Target: DUF4252 domain-containing protein from Flavobacteriaceae (possibly one domain of it), numbered from the first residue shown: MKKIISLIAILFITINTTAQIKEVSIDSKKNTKKTVRISNINLLGNLIGQLNKESNKDFYSMSYKDFKNTDQSDIKTFAIGNKETVKQYRDIMLTMILNKTNEKTIELEGNTISFKRKSNSIETLITNKDGKTSKMKWITKKHINILFPANKLN
Binder: a nanobody, the starting design, also numbered straight along the chain: QVQLVESGGGLVQTGDSLRLSCAASGRTEDIDVMGWFRQAPGKERELVAAIYQLSGSTYYADFAKGRFTISRDNAKNMLYLRMSSLKPEDTAVYYCAADLLDSTSDGGDFFDYWGQGTQVTVSS

Predicted structure:
């Protein structure tokens, strides 16, 4: 496997798991199609967000089109963590909207995640270990509830 | 439809404790987040505390930290706010609010369902 390098995934565990989840979930046991889409939002062909879960592991990630570096329209992915971490991640954004917090930054699986609020919307900036940044499009409370569906995360 | 009914308000003195209750009925199994708000005369309604069903996480406004405790009894569909070390500036109408798991509101109010309010008056 050349793309193996890609494995990318690897070293990568922190970065590669976070940044390239889609390539690495190799389950030597069976079917290695390793991530299942939990939810997504697409707008006019642009991936606003997609919550993924590894098929055989309690581990979630977020895929999105990078709205900062538009000259190359690549899909980016960052790791979130286990189900409990996903629930806390969701509630950070909802709470910022609820209490009108303008900005918040967290460290998550080797990435720095910076949230900004404007009215009832959250913008997410992702800075990886190498200092490279990418950005999700603004999402509203409604979008957050679609991306993090409580009935699939309880 | 969710209905919320507050109780437990009253007149107390500075330094006293008071416990507010909110009984929820209707589609209670669909409630994700509940909160307490307060509104003093001439002021805007402000968030006091919130609790999330999905994560169990709680939030407190700065003025409430260390003095107020929000809690929820899912079996009885009750939300509580225990207030201690009360001050005259805590005088307000206190409202219970709830939002559902699949809320689609993107507008002004975060919460779709509100109680009628219960008055808390703290004398000096």
């Amino acid at each position: 496997m050349k793309k193996i390098i890609s494995l990318i995934a690897i070293l990568f565990i922190t970065i590669n798991t976070t940044a390239q989840i889609k390539e690495v979930s190799i389950d030597s046991k069976k079917n290695t199609k390793k991530t299942v889409r939990i939810s997504n939002i697409n707008l006019l062909g642009n991936l606003i967000g997609q919550l993924n879960k590894e098929s055989n592991k309690d581990f979630y990630s977020m895929s999105y089109k990078d709205f900062k570096n538009t000259d190359q329209s690549d899909i980016k992915t960052f790791a979130i963590g286990n189900k409990e971490t996903v629930k806390q991640y969701r509630d950070i954004m909802l709470t910022m909207i609820l209490n009108k917090t303008n900005e918040k930054t967290i460290e998550l699986e080797g990435n720095t995640i910076s949230f900004k609020r404007k009215s009832n919307s959250i913008e997410t900036l992702i800075t990886n270990k190498d200092g490279k940044t990418s950005k999700m499009k603004w999402i509203t409370k409604k979008h957050i509830n679609i991306l993090f569906p409580a009935n699939k995360l309880n | 439809q969710v209905q919320l009914v507050e109780s437990g308000g009253g007149l107390v003195q500075t330094g006293d404790s008071l416990r507010l209750s909110c009984a929820a009925s209707g589609r209670t199994e669909d409630i994700d987040v509940m909160g307490w708000f307060r509104q003093a005369p001439g002021k805007e309604r402000e968030l006091v505390a919130a609790i999330y069903q999905l994560s169990g996480s709680t939030y407190y406004a700065d003025f409430a930290k260390g003095r107020f405790t929000i809690s929820r009894d899912n079996a009885k569909n009750m939300l509580y706010l225990r207030m201690s070390s009360l001050k005259p500036e805590d005088t307000a109408v206190y409202y219970c609010a709830a939002d559902l798991l699949d809320s689609t509101s993107d507008g002004g109010d975060f919460f779709d369902y509100w109680g009628q309010g219960t008055q808390v008056t703290v004398s000096s």

Everything said here about structure and about binding is a reasonable guess from computation, and none of it has been measured.

## Phe110 to tyrosine

Predict the consequence of F110Y for target engagement.

Prediction: probably much weaker engagement, so the starting design remains the current lead.

Phe110 sits in CDR3 of the binder. In the lead its ring lies against the target's Leu94, Ile97, Leu98 and the chain of Lys141, while its backbone hydrogen-bonds to Lys141. With tyrosine there, the model no longer places the binder with confidence, so no new contacts can be read. Tyrosine is phenylalanine plus a hydroxyl group, and a likely reason for the drop is that this polar group is poorly suited to a largely nonpolar patch.

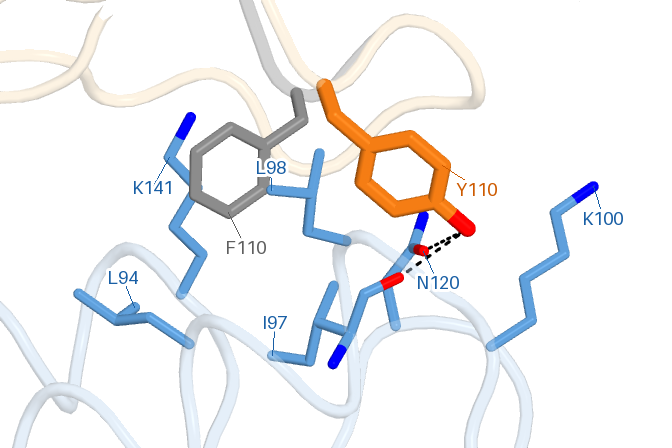
F110Y with the old side chain in gray, the new one in orange and the target's residues, among them Leu94, Ile97, Leu98 and Lys141, in blue. These views use one predicted model apiece and draw its polar contacts as dashes; the text counts only contacts that most of the models share.

## Phe111 to tyrosine

Label the F111Y variant as gain, loss, or neutral with respect to binding.

Prediction: loss, and a large one. The current lead is unchanged.

Phe111 is the next residue along CDR3, and its partner is a single target residue, Leu98. The ring meets a purely hydrocarbon side chain, a natural match for phenylalanine. Once the mutation is made, the modelled complex loses its confident arrangement, and the fate of that contact is unknown. The same chemistry may apply as at the neighboring position: the added hydroxyl brings polarity to a spot where the target offers only a greasy surface.

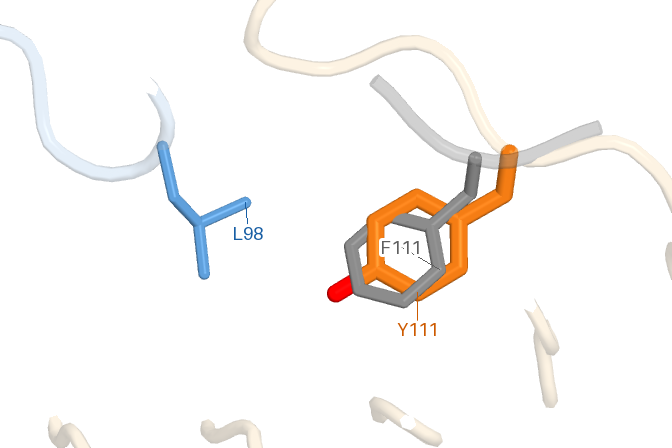
F111Y beside the target's Leu98.

## Tyr52 to isoleucine

How would binding to the target shift if the binder took on Y52I?

Prediction: it would probably strengthen, and by a large step. This variant becomes the current lead, and Ile52 is carried forward.

Tyr52, in CDR2, rests against the target's Asp91 and Leu94, and its side chain hydrogen-bonds to Thr95, both to the backbone and to the side chain. Isoleucine can make no such bonds, and in the model it touches only Asp91. Nearby, the binder's Ser57 gains a hydrogen bond to Asp91, but Leu54 loses a backbone hydrogen bond to Lys87, Ser55 loses its contact with Lys87, and Tyr59 loses its contact with Thr95. On paper this is a poorer interface, so the contacts do not explain the gain. A tentative thought is that a compact, nonpolar side chain simply suits this place better than a large one with a hydroxyl.

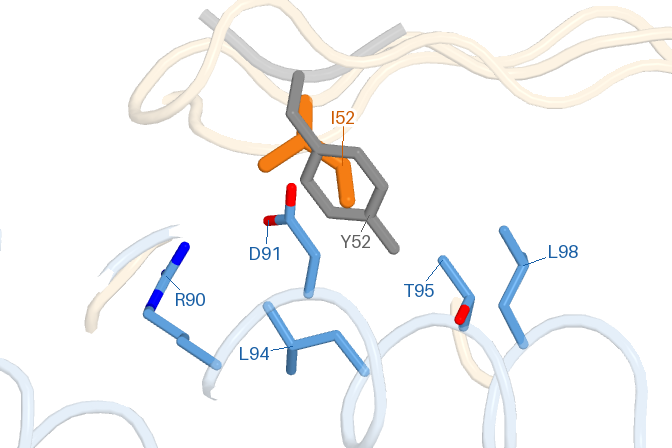
Y52I near the target's Arg90, Asp91, Leu94, Thr95 and Leu98.

## Tyr59 to aspartate

Tell me whether Y59D leaves the binder binding the target better or worse than the running best.

Prediction: worse, by a wide margin. The current lead keeps Tyr59.

Tyr59 is also in CDR2, and in the lead its broad ring lies against the target's Asn99. Aspartate reaches the same residue in a different way, through a hydrogen bond. Elsewhere the binder's Ser103 picks up a hydrogen bond to the target's Lys141. Two new polar contacts might look like a fair trade, yet the prediction falls sharply. The probable lesson is about size: aspartate is much smaller than tyrosine, and one hydrogen bond may not make up for the lost aromatic surface.

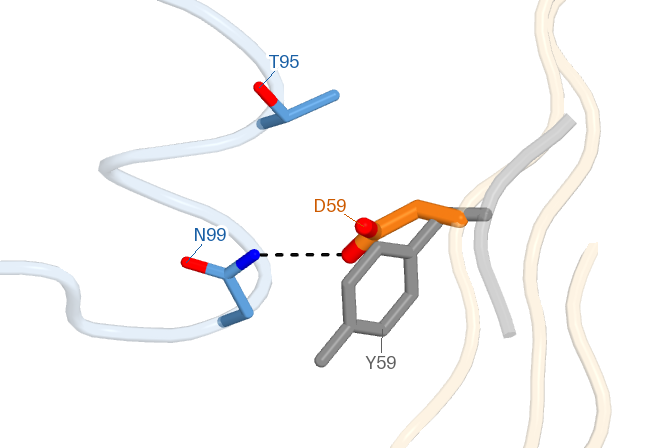
Y59D near the target's Thr95 and Asn99.

## Thr104 to aspartate

Predict the consequence of T104D for target engagement.

Prediction: probably stronger engagement, a clear gain though not described as a large one. Asp104 joins Ile52 in the current lead.

Thr104 belongs to CDR3 and has no steady contact with the target, so there is little here to lose. The aspartate forms a salt bridge with the target's Lys142. The inference is simple: this edge of the target is rich in lysine, with Lys141 next door, and a negative charge facing positive ones is expected to help. An idle position near a charged surface can be put to work without disturbing contacts that already exist.

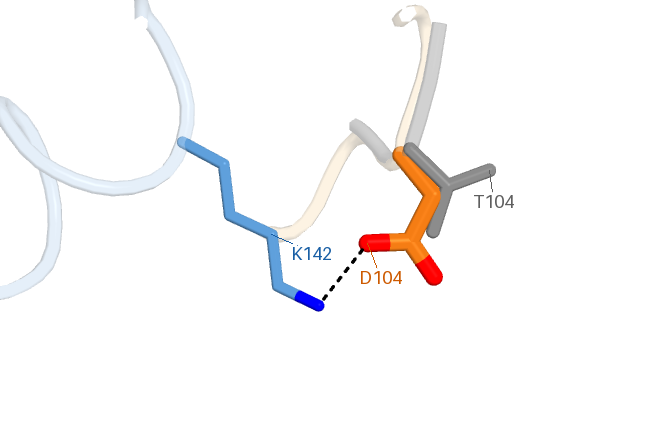
T104D beside the target's Lys142.

## Asp32 to histidine

Label the D32H variant as gain, loss, or neutral with respect to binding.

Prediction: loss, a large one. The current lead stays as it is.

Asp32 lies in CDR1 and makes a salt bridge with the target's Arg90. With histidine in its place, the model finds no arrangement it trusts, so what happens to Arg90 cannot be said. Histidine is polar too, but its side chain is a ring, considerably bulkier than aspartate's short one. It may be that the space beside Arg90 does not accept the larger group.

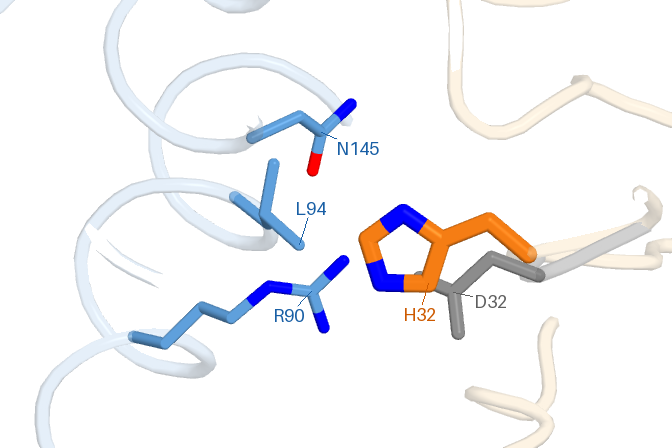
D32H, laid onto the earlier design's pose, near the target's Arg90, Leu94 and Asn145.

## Leu54 to aspartate

How would binding to the target shift if the binder took on L54D?

Prediction: it would likely weaken, and severely. Leu54 stays in the current lead.

Leu54, in CDR2, has one of the broadest sets of neighbors in the interface: the target's Lys87, Arg90, Ala150, Leu153 and Asn154. Two of these are positively charged, so a negative side chain might seem attractive. Even so, the variant yields no dependable placement of the binder. A likely reason is that aspartate gives up the nonpolar surface that leucine offers to Ala150 and Leu153, and puts a charge there instead.

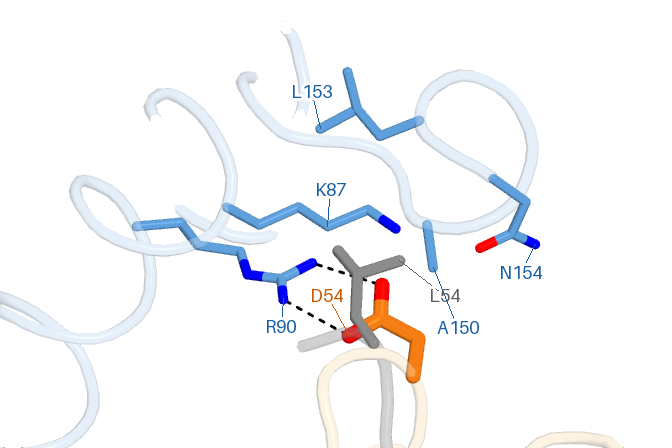
L54D near the target's Lys87, Arg90, Ala150, Leu153 and Asn154.

## Phe110 to valine

Tell me whether F110V leaves the binder binding the target better or worse than the running best.

Prediction: worse, far worse. Phe110 remains in the current lead.

This returns to the CDR3 ring that lies against the target's Leu94, Ile97, Leu98 and Lys141. Valine keeps the nonpolar character that tyrosine compromises, but it is much smaller and not aromatic. Again the model loses confidence in how the two proteins fit together. Taken with F110Y, this suggests that being nonpolar is not enough here: the full phenylalanine ring, without a polar group, appears to be what the target's patch calls for.

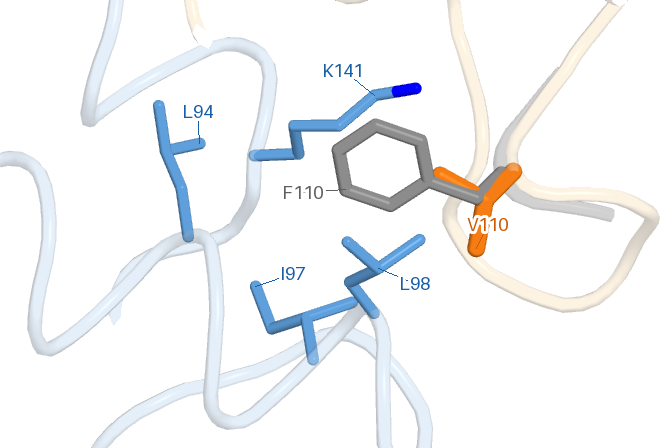
F110V, laid onto the earlier design's pose, near the target's Leu94, Ile97, Leu98 and Lys141.

## Ser55 to threonine

Predict the consequence of S55T for target engagement.

Prediction: probably weaker engagement, a plain loss rather than a dramatic one. The current lead keeps Ser55.

Ser55 is a CDR2 residue that hydrogen-bonds to the target's Asp91. Threonine has the same hydroxyl and one extra methyl group. In the model it retains the bond to Asp91 and adds contact with both Lys87 and Asp91. The contacts therefore look slightly richer, and they do not account for the loss. Crowding by the extra methyl is possible, but nothing in the modelled contacts shows it.

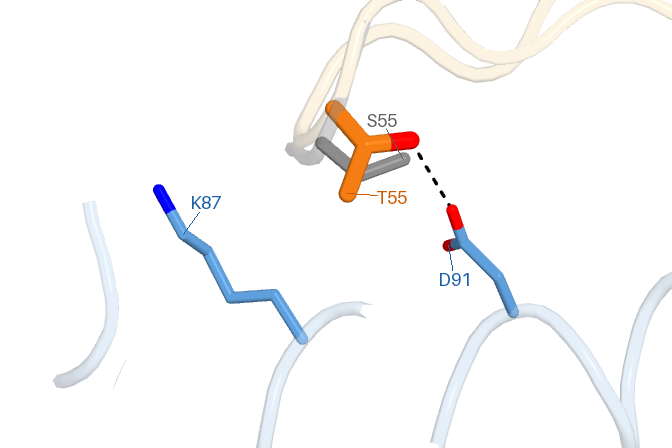
S55T near the target's Lys87 and Asp91.

## Asp32 to alanine

Label the D32A variant as gain, loss, or neutral with respect to binding.

Prediction: loss, again a large one. Asp32 is retained in the current lead.

Alanine removes nearly everything that aspartate brings to this CDR1 position. Its methyl group can form neither a salt bridge nor a hydrogen bond with the target's Arg90, and the model offers no confident complex to inspect. Where histidine may be too bulky, alanine is small enough but has no polar group. The likely inference is that Arg90 needs a polar partner on the binder.

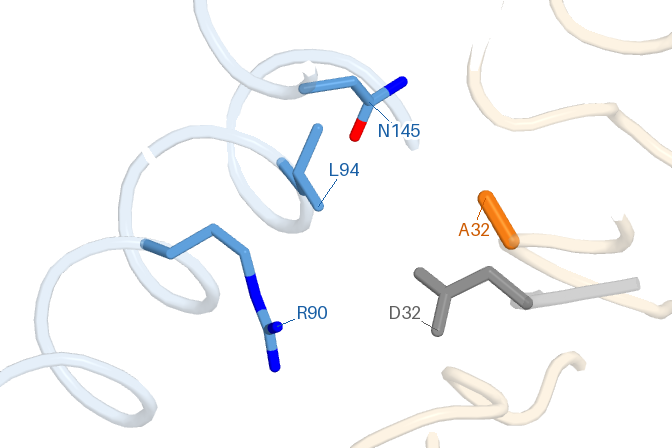
D32A near the target's Arg90, Leu94 and Asn145.

## Leu101 to proline

How would binding to the target shift if the binder took on L101P?

Prediction: it would likely weaken, to a moderate degree. The current lead is not replaced.

Leu101, in CDR3, lies against the target's Ala150, and its backbone hydrogen-bonds to Asn145. Proline touches Asn145 but loses both the backbone bond and the contact with Ala150. Other parts of the binder readjust: Ile52 now meets Leu94, and Tyr59 exchanges Asn99 for Thr95. Those changes do not rescue the variant. Proline is rigid and smaller than leucine, which plausibly explains why it fills this role less well.

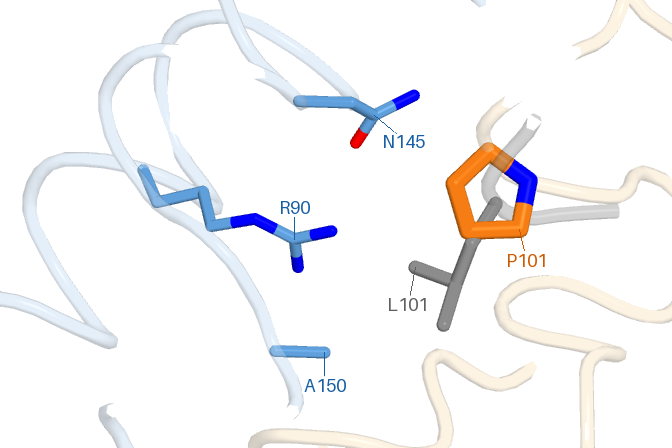
L101P near the target's Arg90, Asn145 and Ala150.

## Asp104 to glutamate

Tell me whether D104E leaves the binder binding the target better or worse than the running best.

Prediction: neither; binding looks about equal. With no advantage shown, the current lead keeps Asp104.

Glutamate carries the same negative charge as aspartate on a side chain one carbon longer. In the model it forms the same salt bridge with the target's Lys142. The natural inference is that the charge matters at this CDR3 position, while the exact length of the side chain matters little.

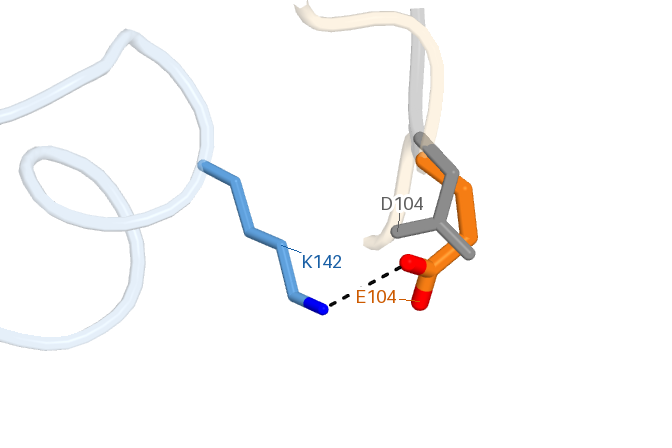
D104E beside the target's Lys142.

## Leu54 to tryptophan

Predict the consequence of L54W for target engagement.

Prediction: probably much weaker engagement. Leu54 stays in the current lead.

Tryptophan is large and mostly nonpolar, and it does find partners: it still touches the target's Lys87, Arg90, Ala150 and Leu153, and it adds Phe148 while leaving Asn154. Yet the backbone hydrogen bond from the binder's Phe110 to Lys141 disappears. One reading is that so bulky a side chain disturbs the fit beyond its own position. Beside L54D, this suggests a site that wants a nonpolar residue of moderate size, and it warns that more contact surface is not always better.

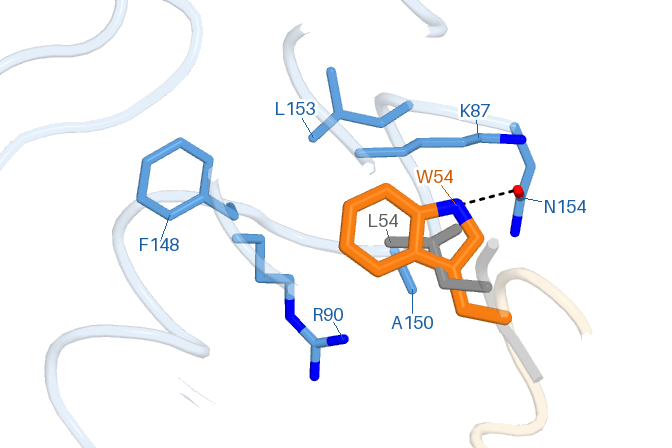
L54W near the target's Lys87, Arg90, Phe148, Ala150, Leu153 and Asn154.

## Ser103 to isoleucine

Label the S103I variant as gain, loss, or neutral with respect to binding.

Prediction: loss, by a wide margin. The current lead keeps Ser103.

Ser103 is a CDR3 residue with only a faint touch on the target's Lys141 and Lys142. Isoleucine makes no steady contact at all, and the neighboring Leu101 loses its backbone hydrogen bond to Asn145. A bulky nonpolar side chain is a poor companion for two charged lysines, which may be part of the answer. Still, the contacts that vanish are modest beside the size of the predicted drop, so the explanation is incomplete.

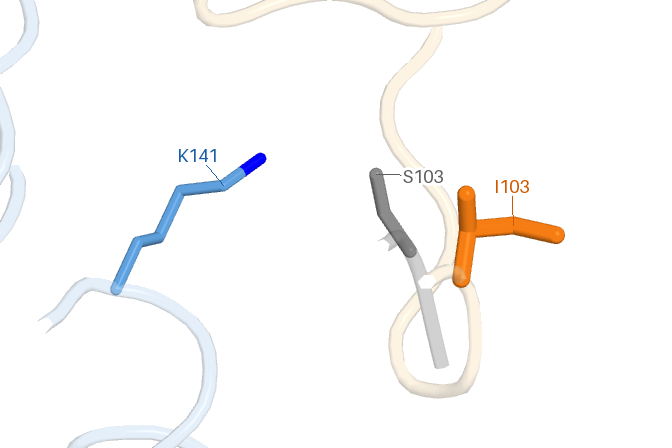
S103I beside the target's Lys141.

## Ile52 to asparagine

How would binding to the target shift if the binder took on I52N?

Prediction: it would likely weaken, and greatly. Ile52 is kept in the current lead.

Ile52 touches the target's Asp91. Asparagine could in principle hydrogen-bond in this neighborhood, but the model cannot settle on a trustworthy complex, so no such bond can be claimed. Asparagine is strongly polar where isoleucine is not. Since isoleucine is also favored over tyrosine here, the inference is that this CDR2 position prefers a purely nonpolar side chain.

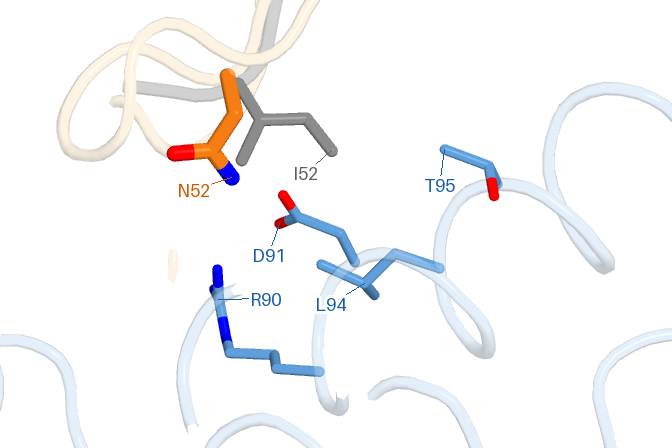
I52N, laid onto the earlier design's pose, near the target's Arg90, Asp91, Leu94 and Thr95.

## Ser57 to aspartate

Tell me whether S57D leaves the binder binding the target better or worse than the running best.

Prediction: worse, again by a large margin. The current lead retains Ser57.

Ser57, in CDR2, hydrogen-bonds to the target's Asp91. The mutation would bring a second negative charge close to that one, and the model gives no confident placement for the result. Repulsion between like charges is the likely cause. Compare T104D, where the same amino acid faces a lysine: aspartate is neither good nor bad in itself, and its value depends on what the target puts opposite it.

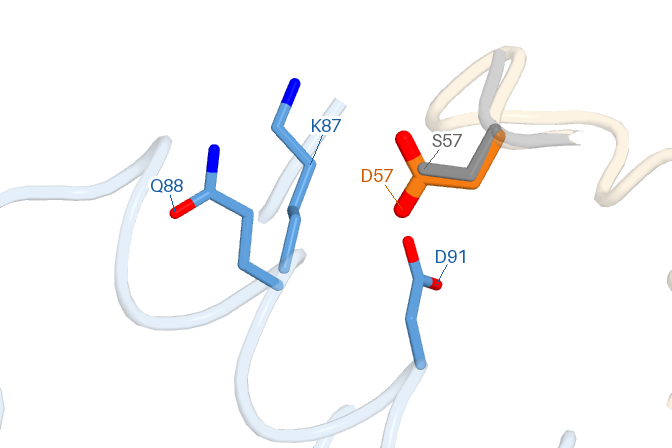
S57D, laid onto the earlier design's pose, near the target's Lys87, Gln88 and Asp91.

## Asp32 to asparagine

Predict the consequence of D32N for target engagement.

Prediction: probably stronger engagement, a clear gain. Asn32 enters the current lead alongside Ile52 and Asp104.

Asparagine is nearly the same size as aspartate but has no charge. The salt bridge with the target's Arg90 gives way to a hydrogen bond, and a second one forms with Asn145. The binder's Leu101 also gains contact with Asn145. The likely inference is that this CDR1 position needs a small polar side chain rather than a negative charge. That fits the other two results here, since histidine is bulkier and alanine is not polar.

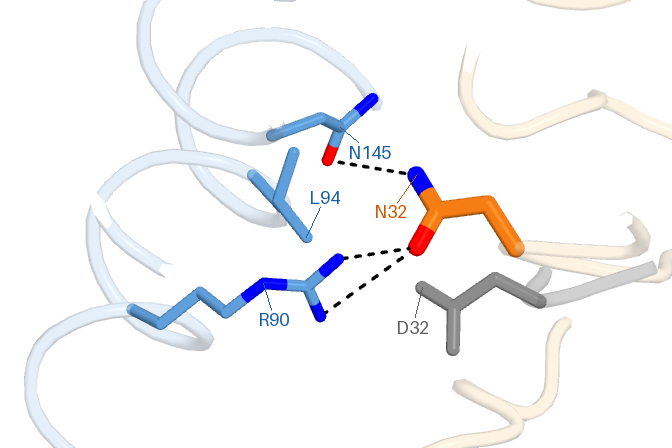
D32N near the target's Arg90, Leu94 and Asn145.

## The best design

The best design overall carries D32N + Y52I + T104D, and it is predicted to bind far better than the starting nanobody: QVQLVESGGGLVQTGDSLRLSCAASGRTEDINVMGWFRQAPGKERELVAAIIQLSGSTYYADFAKGRFTISRDNAKNMLYLRMSSLKPEDTAVYYCAADLLDSDSDGGDFFDYWGQGTQVTVSS

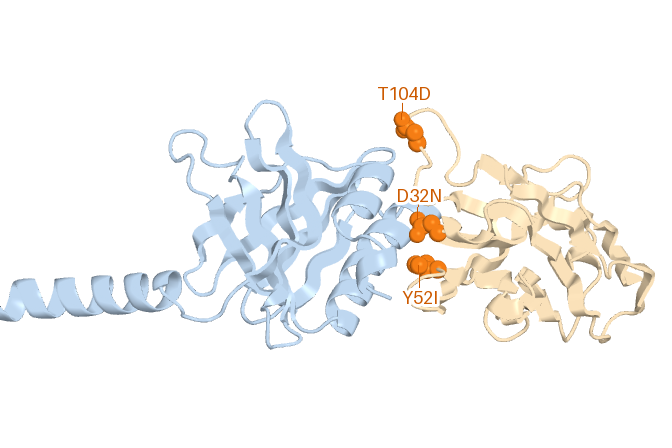
The whole final complex, with the target in pale blue, the binder in pale orange and the side chains that differ from the start as orange spheres.

## What this target wants from a binder

The predictions favor a nonpolar core edged with well-matched polar groups. In CDR3, Phe110 and Phe111 cover the target's Leu98 and its neighbors, and both should stay phenylalanine: a hydroxyl is disfavored at either, and shrinking Phe110 to valine is too. In CDR2, position 54 favors leucine, neither charged nor as bulky as tryptophan, against Ala150 and Leu153. Position 52 favors isoleucine over tyrosine or asparagine, though the modelled contacts do not fully say why. Tyr59 is better left aromatic than made aspartate.

Around this core, the target's charges set the rules. Beside Asp91, the binder does best with the small hydroxyls of Ser55 and Ser57; an added negative charge at 57 is strongly disfavored, and even threonine at 55 costs something. Beside Arg90 and Asn145, position 32 favors asparagine: small, polar and uncharged. Near Lys142, an acid at position 104 is favored, and aspartate and glutamate look equivalent, although that salt bridge is not among the contacts of the final model. Leu101 is preferred to proline, and Ser103 to isoleucine.

The broader habit to avoid is judging a mutation by how much it touches. Here a larger side chain with more neighbors can be predicted to do worse, and a smaller one with fewer can be predicted to do better.